Scientist: The target is a HEPN domain-containing protein: MLDEHISEVNAESELRRADHLFFVTLKYTRTCDVIKSIIRRLINAYDLAIIDALYCLKKKKKIKEIPLTPISRIESLRNSYKKIEMIDFINFYFLLRFIDKAEYTKREEFKRHVTLTVMQDDEAIEIDIDKIKEYFEKTKEFVDYVREKFK

The starting minibinder is: MSKKEKEKKEKDREAVNELYDVIQALKKNPKDKKKLKKAKKKKKKLSGFYLAIYKAMKAFFKEVLKEQ

Here is the predicted structure of the unmutated complex.
Amino acid sequence: MLDEHISEVNAESELRRADHLFFVTLKYTRTCDVIKSIIRRLINAYDLAIIDALYCLKKKKKIKEIPLTPISRIESLRNSYKKIEMIDFINFYFLLRFIDKAEYTKREEFKRHVTLTVMQDDEAIEIDIDKIKEYFEKTKEFVDYVREKFK
Amino acid sequence: MSKKEKEKKEKDREAVNELYDVIQALKKNPKDKKKLKKAKKKKKKLSGFYLAIYKAMKAFFKEVLKEQ
Repeated sequence: MLDEHISEVNAESELRRADHLFFVTLKYTRTCDVIKSIIRRLINAYDLAIIDALYCLKKKKKIKEIPLTPISRIESLRNSYKKIEMIDFINFYFLLRFIDKAEYTKREEFKRHVTLTVMQDDEAIEIDIDKIKEYFEKTKEFVDYVREKFK
Repeated sequence: MSKKEKEKKEKDREAVNELYDVIQALKKNPKDKKKLKKAKKKKKKLSGFYLAIYKAMKAFFKEVLKEQ
């Protein structure tokens, strides 16, 4: 089997899984567990795209090695690629990771207004269907950016 | 987006970027209490989206932002 046909665990395949969760699963199973699953797929896509960007930078000898941890990879990417867009993309990645780790409450499960709510210092991050679609599109934007700008 | 909203967003982005730089400096010198205090002060100026980013950054770099 050619390397390009070995397991399709890559940024695009994680986005396809997130897309299926959003357009199929969430439509029929309107729960915060599905919203959470979408967020985890988006984080996976981000992590893989970051590795893709770093691999490109390593081939161009801008870095010597691809770090082993997500934190170290973010640091390496920010240090070796200074575009303002990358800062914004990495900031959104931090947001996704925060939401994934945070305690949350559930509202309106099994209804079209299903909402996952994370509290932060008396403010709430409310993740409904529109918000999770926005997060999906922002993640795809990053994956596409890496694909275009990193070979 | 209004001019005021664009300016606020840019200031919040700059504050978050400065926080990242402070965290990197604290990794090199963890006992720099002035930088630690500065990092905590920046949180108080943030709201909404950028406050969430600050909290996420803190969680990623929590060992650096611990007080002694």

Colleague: All structures and outcomes here are computed, so each verdict reflects a prediction about the interface rather than a measurement.

Scientist: What does M57->L do? In the binder's third helix, M57 rests against the target's F94.

Colleague: The mutant scores above the starting design and becomes the incumbent. L57 keeps the F94 contact, while binder N17 moves its hydrogen bond from target R78 to N91. Leucine may fit the aromatic ring with less flexibility to give up.

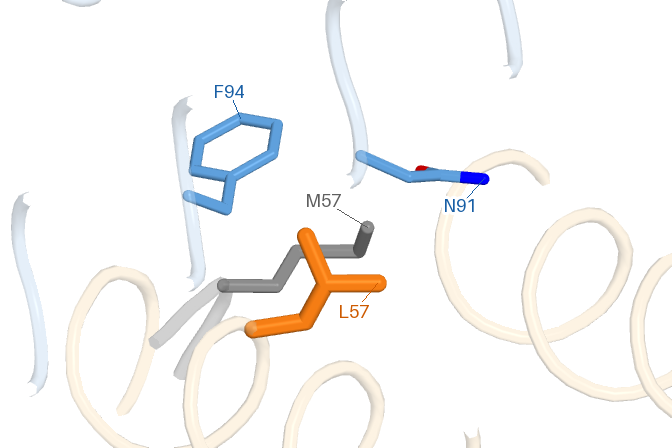
M57->L beside target N91 and F94, with the old side chain gray, the new one orange and target residues blue. In every panel, a dashed line is a polar contact in that particular model; the discussion ignores those that don't recur across predictions.

Scientist: And F60->D? Further along that helix, F60 touches target I71, F94, R97, F98 and K101.

Colleague: That scores far below the incumbent, and the complex cannot be modelled with confidence. A small, charged aspartate probably cannot replace a ring covering so much nonpolar surface, even with basic residues nearby.

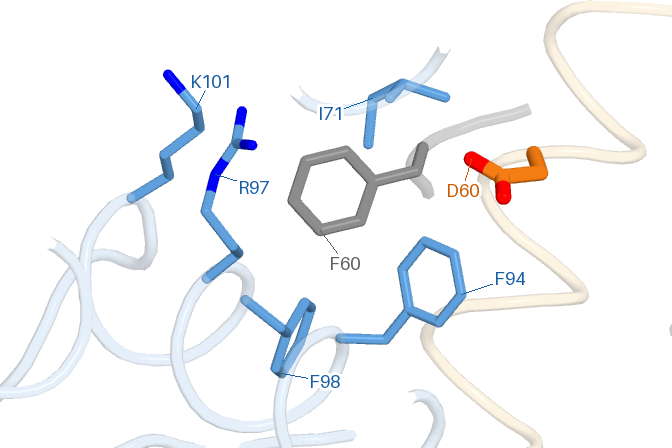
F60->D laid onto the earlier pose, with target I71, F94, R97, F98 and K101.

Scientist: How about K43->R + F49->L? K43, in a loop, grazes target D121, and F49, early in the third helix, meets target F92 and L95.

Colleague: This mutant scores far above the incumbent and replaces it. R43 forms a salt bridge with target E123, while L49 keeps F92 and trades L95 for E134 and Y135. Better charge pairing or a better nonpolar fit could be responsible.

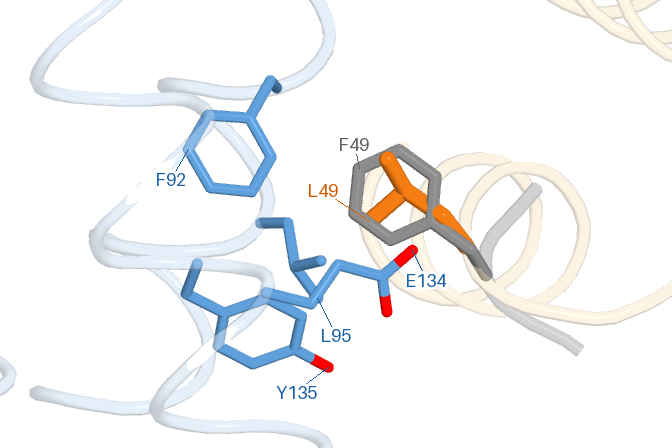
F49->L with the old binder laid onto the new pose, near target F92, L95, E134 and Y135.

Scientist: Take V16->Y + L49->Q + F60->Y. V16, in the first helix, touches target N91. L49 has the contacts you just gave, and F60 lies against target I71 and F94.

Colleague: It lands far below the incumbent, with no reliable placement on the target. Tyrosine might crowd position 16, or polar glutamine might suit the aromatic patch at 49 poorly, but no substitution is isolated.

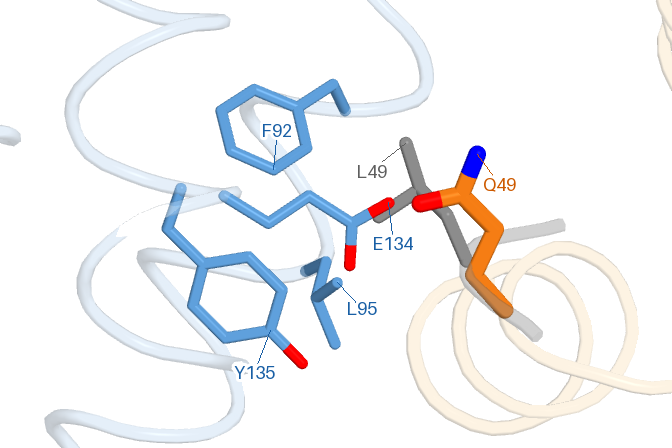
L49->Q laid onto the earlier pose, with target F92, L95, E134 and Y135.

Scientist: What of A52->P + K58->L, both in the third helix? A52 touches target L95 and I125, while K58 has no lasting partner.

Colleague: The pair scores far below the incumbent. P52 keeps I125, loses L95 and gains a backbone hydrogen bond to target Q120. L58 finds no partner, and binder R43 switches from target E123 to D121. The binder may have shifted, through either change.

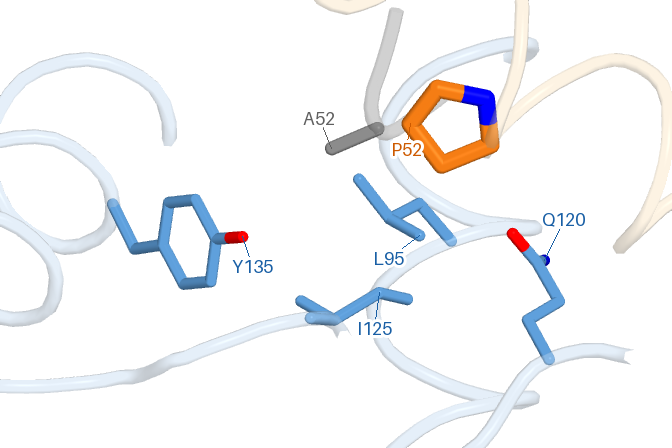
A52->P among target L95, Q120, I125 and Y135.

Scientist: And N17->Q + I53->V + L57->V? N17 touches target I87 and hydrogen-bonds to N91. I53 sits against target N91, F92 and L95, and L57 against F94.

Colleague: Conservative as they look, together they score far below the incumbent, and the predicted arrangement is uncertain. The shorter valines could leave gaps against the target helix, and the longer glutamine could misplace the hydrogen bond.

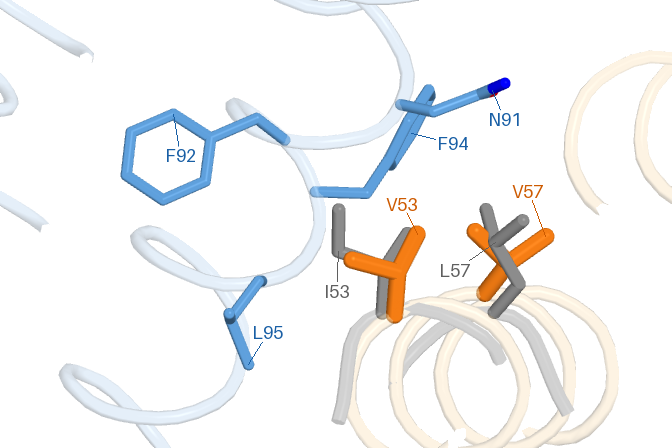
I53->V and L57->V laid onto the earlier pose, with target N91, F92, F94 and L95.

Scientist: In the first helix, R13 touches target D88 and K27 forms a salt bridge with target E75. What happens with R13->I + K27->M?

Colleague: The mutant scores below the incumbent. I13 touches target I84 and D88, but M27 has no stable contact. Removing positive charges opposite acidic residues is a plausible cost.

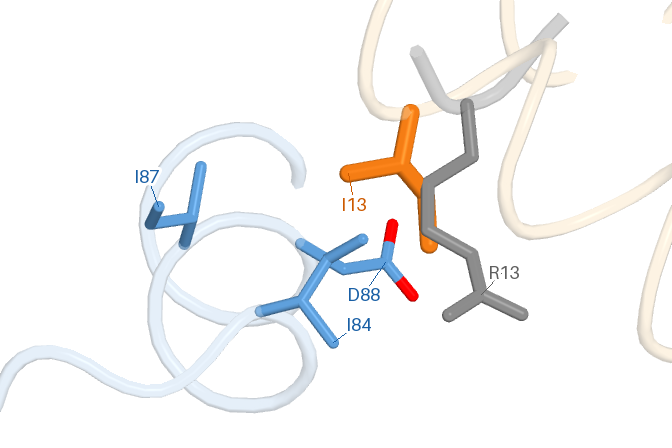
R13->I near target I84, I87 and D88.

Scientist: How does D21->N + L49->F fare? D21, in the first helix, has a salt bridge to target R78, and L49 meets target F92, E134 and Y135.

Colleague: It also comes in below the incumbent. Neutral N21 only brushes R78, and F49 returns to F92 and L95. That fits a preference for leucine at 49, though the lost charge pair could explain it too.

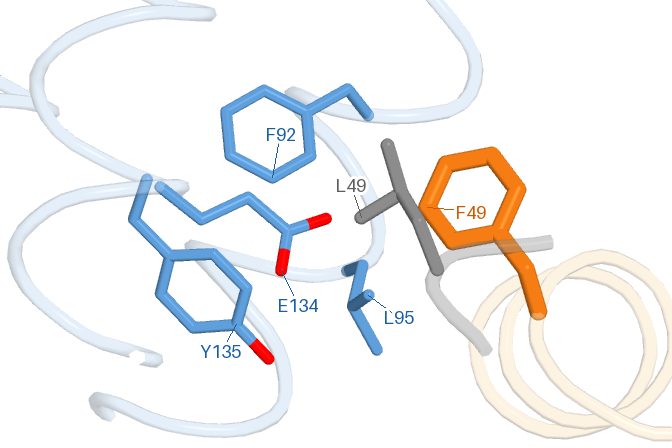
L49->F among target F92, L95, E134 and Y135.

Scientist: What about A52->P + F60->Y? A52 still touches target L95 and I125, and F60 target I71 and F94.

Colleague: Together they score above the incumbent and are carried forward. P52 holds both contacts, Y60 keeps F94, and binder K55 gains a salt bridge to target E123. Proline is often tolerated near a helix's start, and tyrosine preserves the ring. Neither gets sole credit, but their earlier setbacks probably depended on the accompanying substitutions.

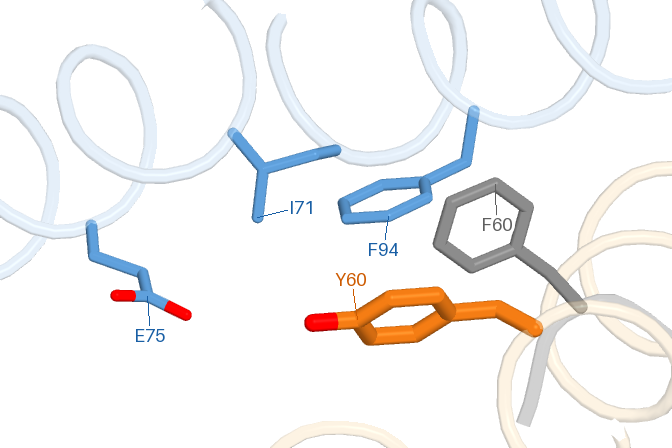
F60->Y beside target I71, E75 and F94.

Scientist: And D21->Y alone, where the aspartate pairs with target R78?

Colleague: That scores far below the incumbent. Y21 hardly reaches R78, and binder N17 swaps its hydrogen bond from target N91 to R78. Losing the charge or adding bulk may unsettle the first helix.

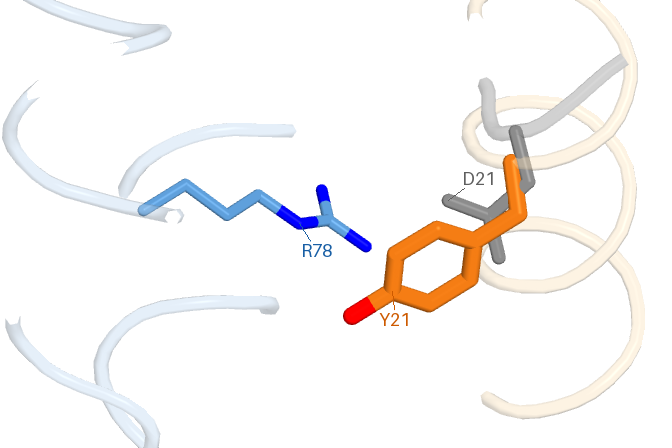
D21->Y with target R78.

Scientist: Consider K40->R + K55->L + K62->E. K40, in the second helix, has no regular target partner. In the third, K55 lies along target Q120, E123 and I125, with a salt bridge to E123 and a hydrogen bond to the A124 backbone. K62 pairs with target D121.

Colleague: The mutant scores above the incumbent and takes over. R40 stays free, L55 still covers Q120, E123 and I125, and E62 hydrogen-bonds to Q120, although it sits near the like-charged D121. Binder D21 loses its bridge to target R78. Nonpolar cover may be enough at 55, but the contacts don't clearly explain the gain.

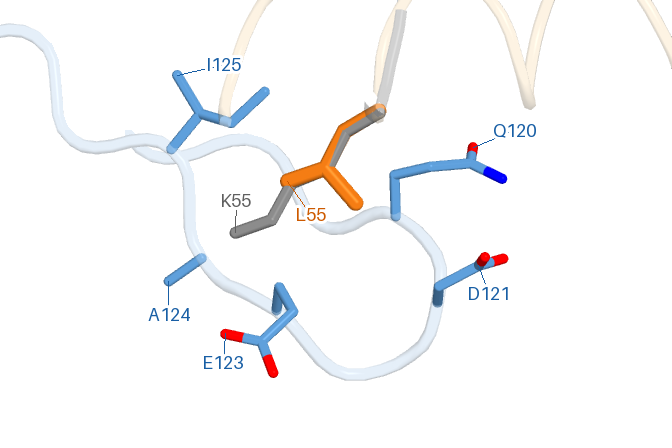
K55->L along target Q120, D121, E123, A124 and I125.

Scientist: What about K9->L + D32->E + Y50->Q? K9 in the first helix and D32 in a loop have no persistent contacts, and Y50 in the third helix just skims target D88.

Colleague: It falls far below the incumbent. None of the new residues engages the target, and hydrogen bonds from binder N17 to target R78 and binder Q24 to target E75 disappear. The effect may be indirect, perhaps through the binder's own packing.

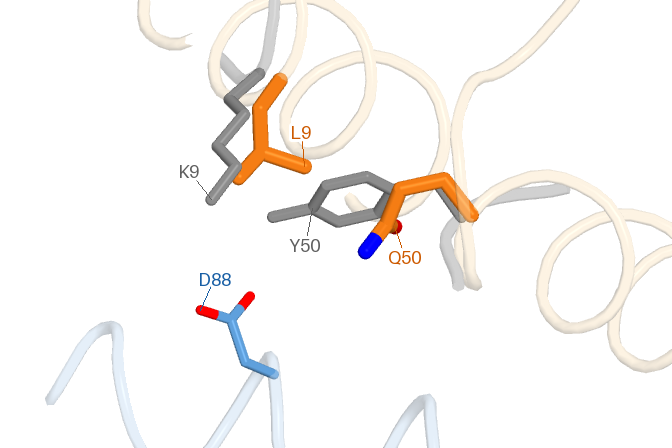
Y50->Q and K9->L, with target D88.

Scientist: And E14->K + K58->L? E14, in the first helix, has no target partner, while K58 now touches target Q120 and forms a salt bridge with D121.

Colleague: This one scores far below the incumbent. K14 makes no contact, and L58 only grazes Q120 and D121. Leucine seems a poor match for that polar edge, though the charge reversal at 14 could contribute.

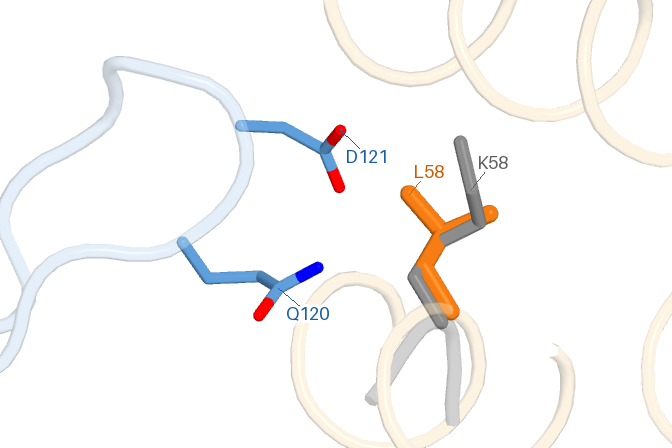
K58->L near target Q120 and D121.

Scientist: How does L51->K + K58->L compare? L51, in the third helix, has no consistent target contact, and K58 again meets target Q120 and D121.

Colleague: The result is far below the incumbent. K51 gains a salt bridge to target E123, but L58 makes only faint contact, and binder L49 loses target E134 and Y135. The new charge pair apparently cannot make up for that.

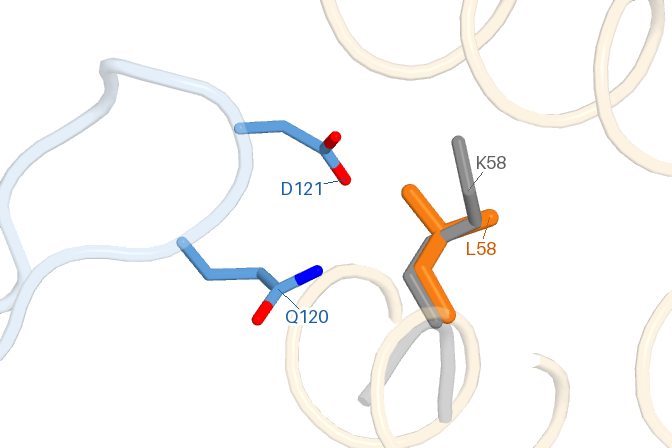
K58->L with target Q120 and D121.

Scientist: And L26->I + K58->L? L26, in the first helix, doesn't engage the target, whereas K58 has those same partners.

Colleague: Again the mutant scores far below the incumbent. I26 stays out of contact and L58 is nearly so. Binder R40 picks up a salt bridge to target D121, yet that doesn't rescue the design. The recurring K58->L looks suspect.

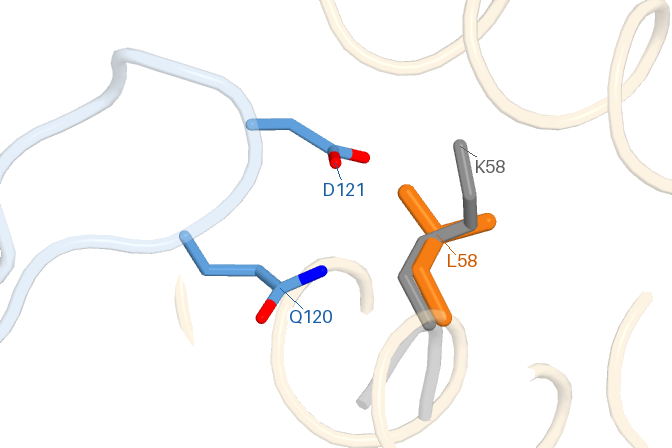
K58->L beside target Q120 and D121.

Scientist: What does L51->K do by itself, starting from a leucine without a target partner?

Colleague: It scores about level with the incumbent, which stays. K51 bridges to target E123, while binder K58 loses its bridge to D121. The comparison points to K58->L as the cause of the drop when these two were combined. It also suggests that the D121 bridge alone doesn't explain lysine's advantage at 58.

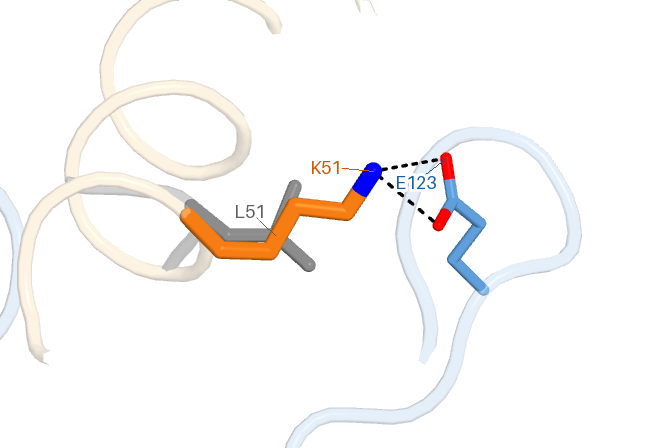
L51->K with target E123.

Scientist: What about L26->I + K34->H + K41->A? They sit in the first helix, the second helix and a loop, none in sustained contact with the target.

Colleague: The mutant scores below the incumbent. The new residues make no contacts either, but binder K58 and E62 both lose target Q120. A subtle change in the binder's shape is possible, though the cause is unclear.

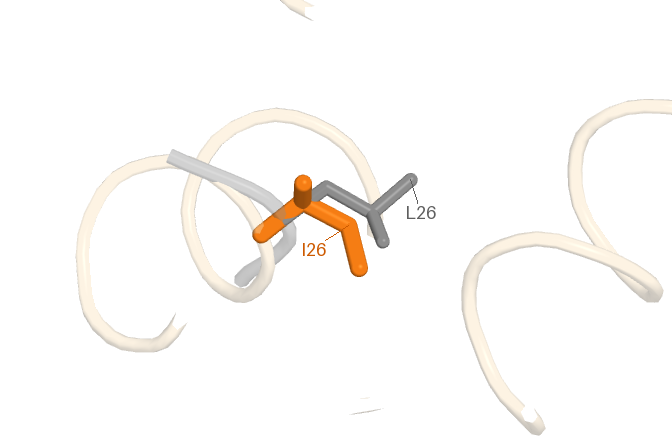
L26->I, with no target residue close enough to be drawn.

Scientist: And K58->L + L65->I? K58 meets target Q120 and D121, and L65, late in the third helix, has no target partner.

Colleague: That scores below the incumbent. L58 again scarcely reaches its neighbors, I65 stays free, and binder Y60 loses target I71. Every mutant carrying K58->L has fared worse, so a long, polar side chain probably suits that site better.

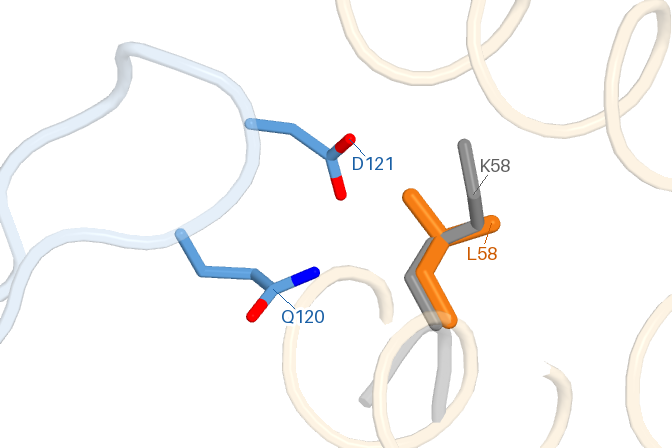
K58->L next to target Q120 and D121.

Scientist: Which design comes out best overall?

Colleague: The one carrying K40->R + K43->R + F49->L + A52->P + K55->L + M57->L + F60->Y + K62->E. It scores far above the start, with a confidently predicted interface: MSKKEKEKKEKDREAVNELYDVIQALKKNPKDKKKLKKARKKRKKLSGLYLPIYLALKAYFEEVLKEQ

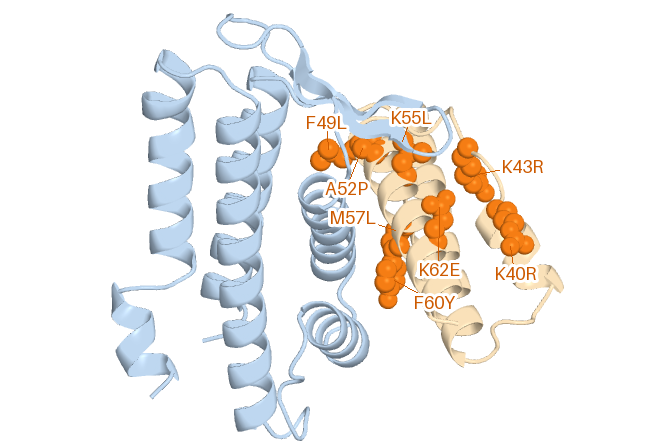
The whole final complex, with the target pale blue, the binder pale orange and side chains that differ from the start as orange spheres.

Scientist: So what does this target want from a binder?

Colleague: The predictions favor a nonpolar face on the binder's third helix. That means leucine at 49 against target F92 and Y135, isoleucine at 53 against F92 and L95, leucine at 57 against F94, and an aromatic ring at 60 against I71 and F94. Proline at 52 and leucine at 55 cover target I125, while the small A56 and A59 lie against F98.

Around that face they favor polar partners: binder R13 for target D88, N17 for R78 and N91, Q24 and K27 for E75, K58 for Q120 and D121, and E63 for K101. Many of these choices were never tested alone.

They disfavor aspartate at 60, tyrosine at 21 and leucine at 58 and, less certainly, glutamine at 49 or 50 and valines at 53 and 57. An extra salt bridge need not improve predicted binding, and residues away from the interface are not automatically safe to change.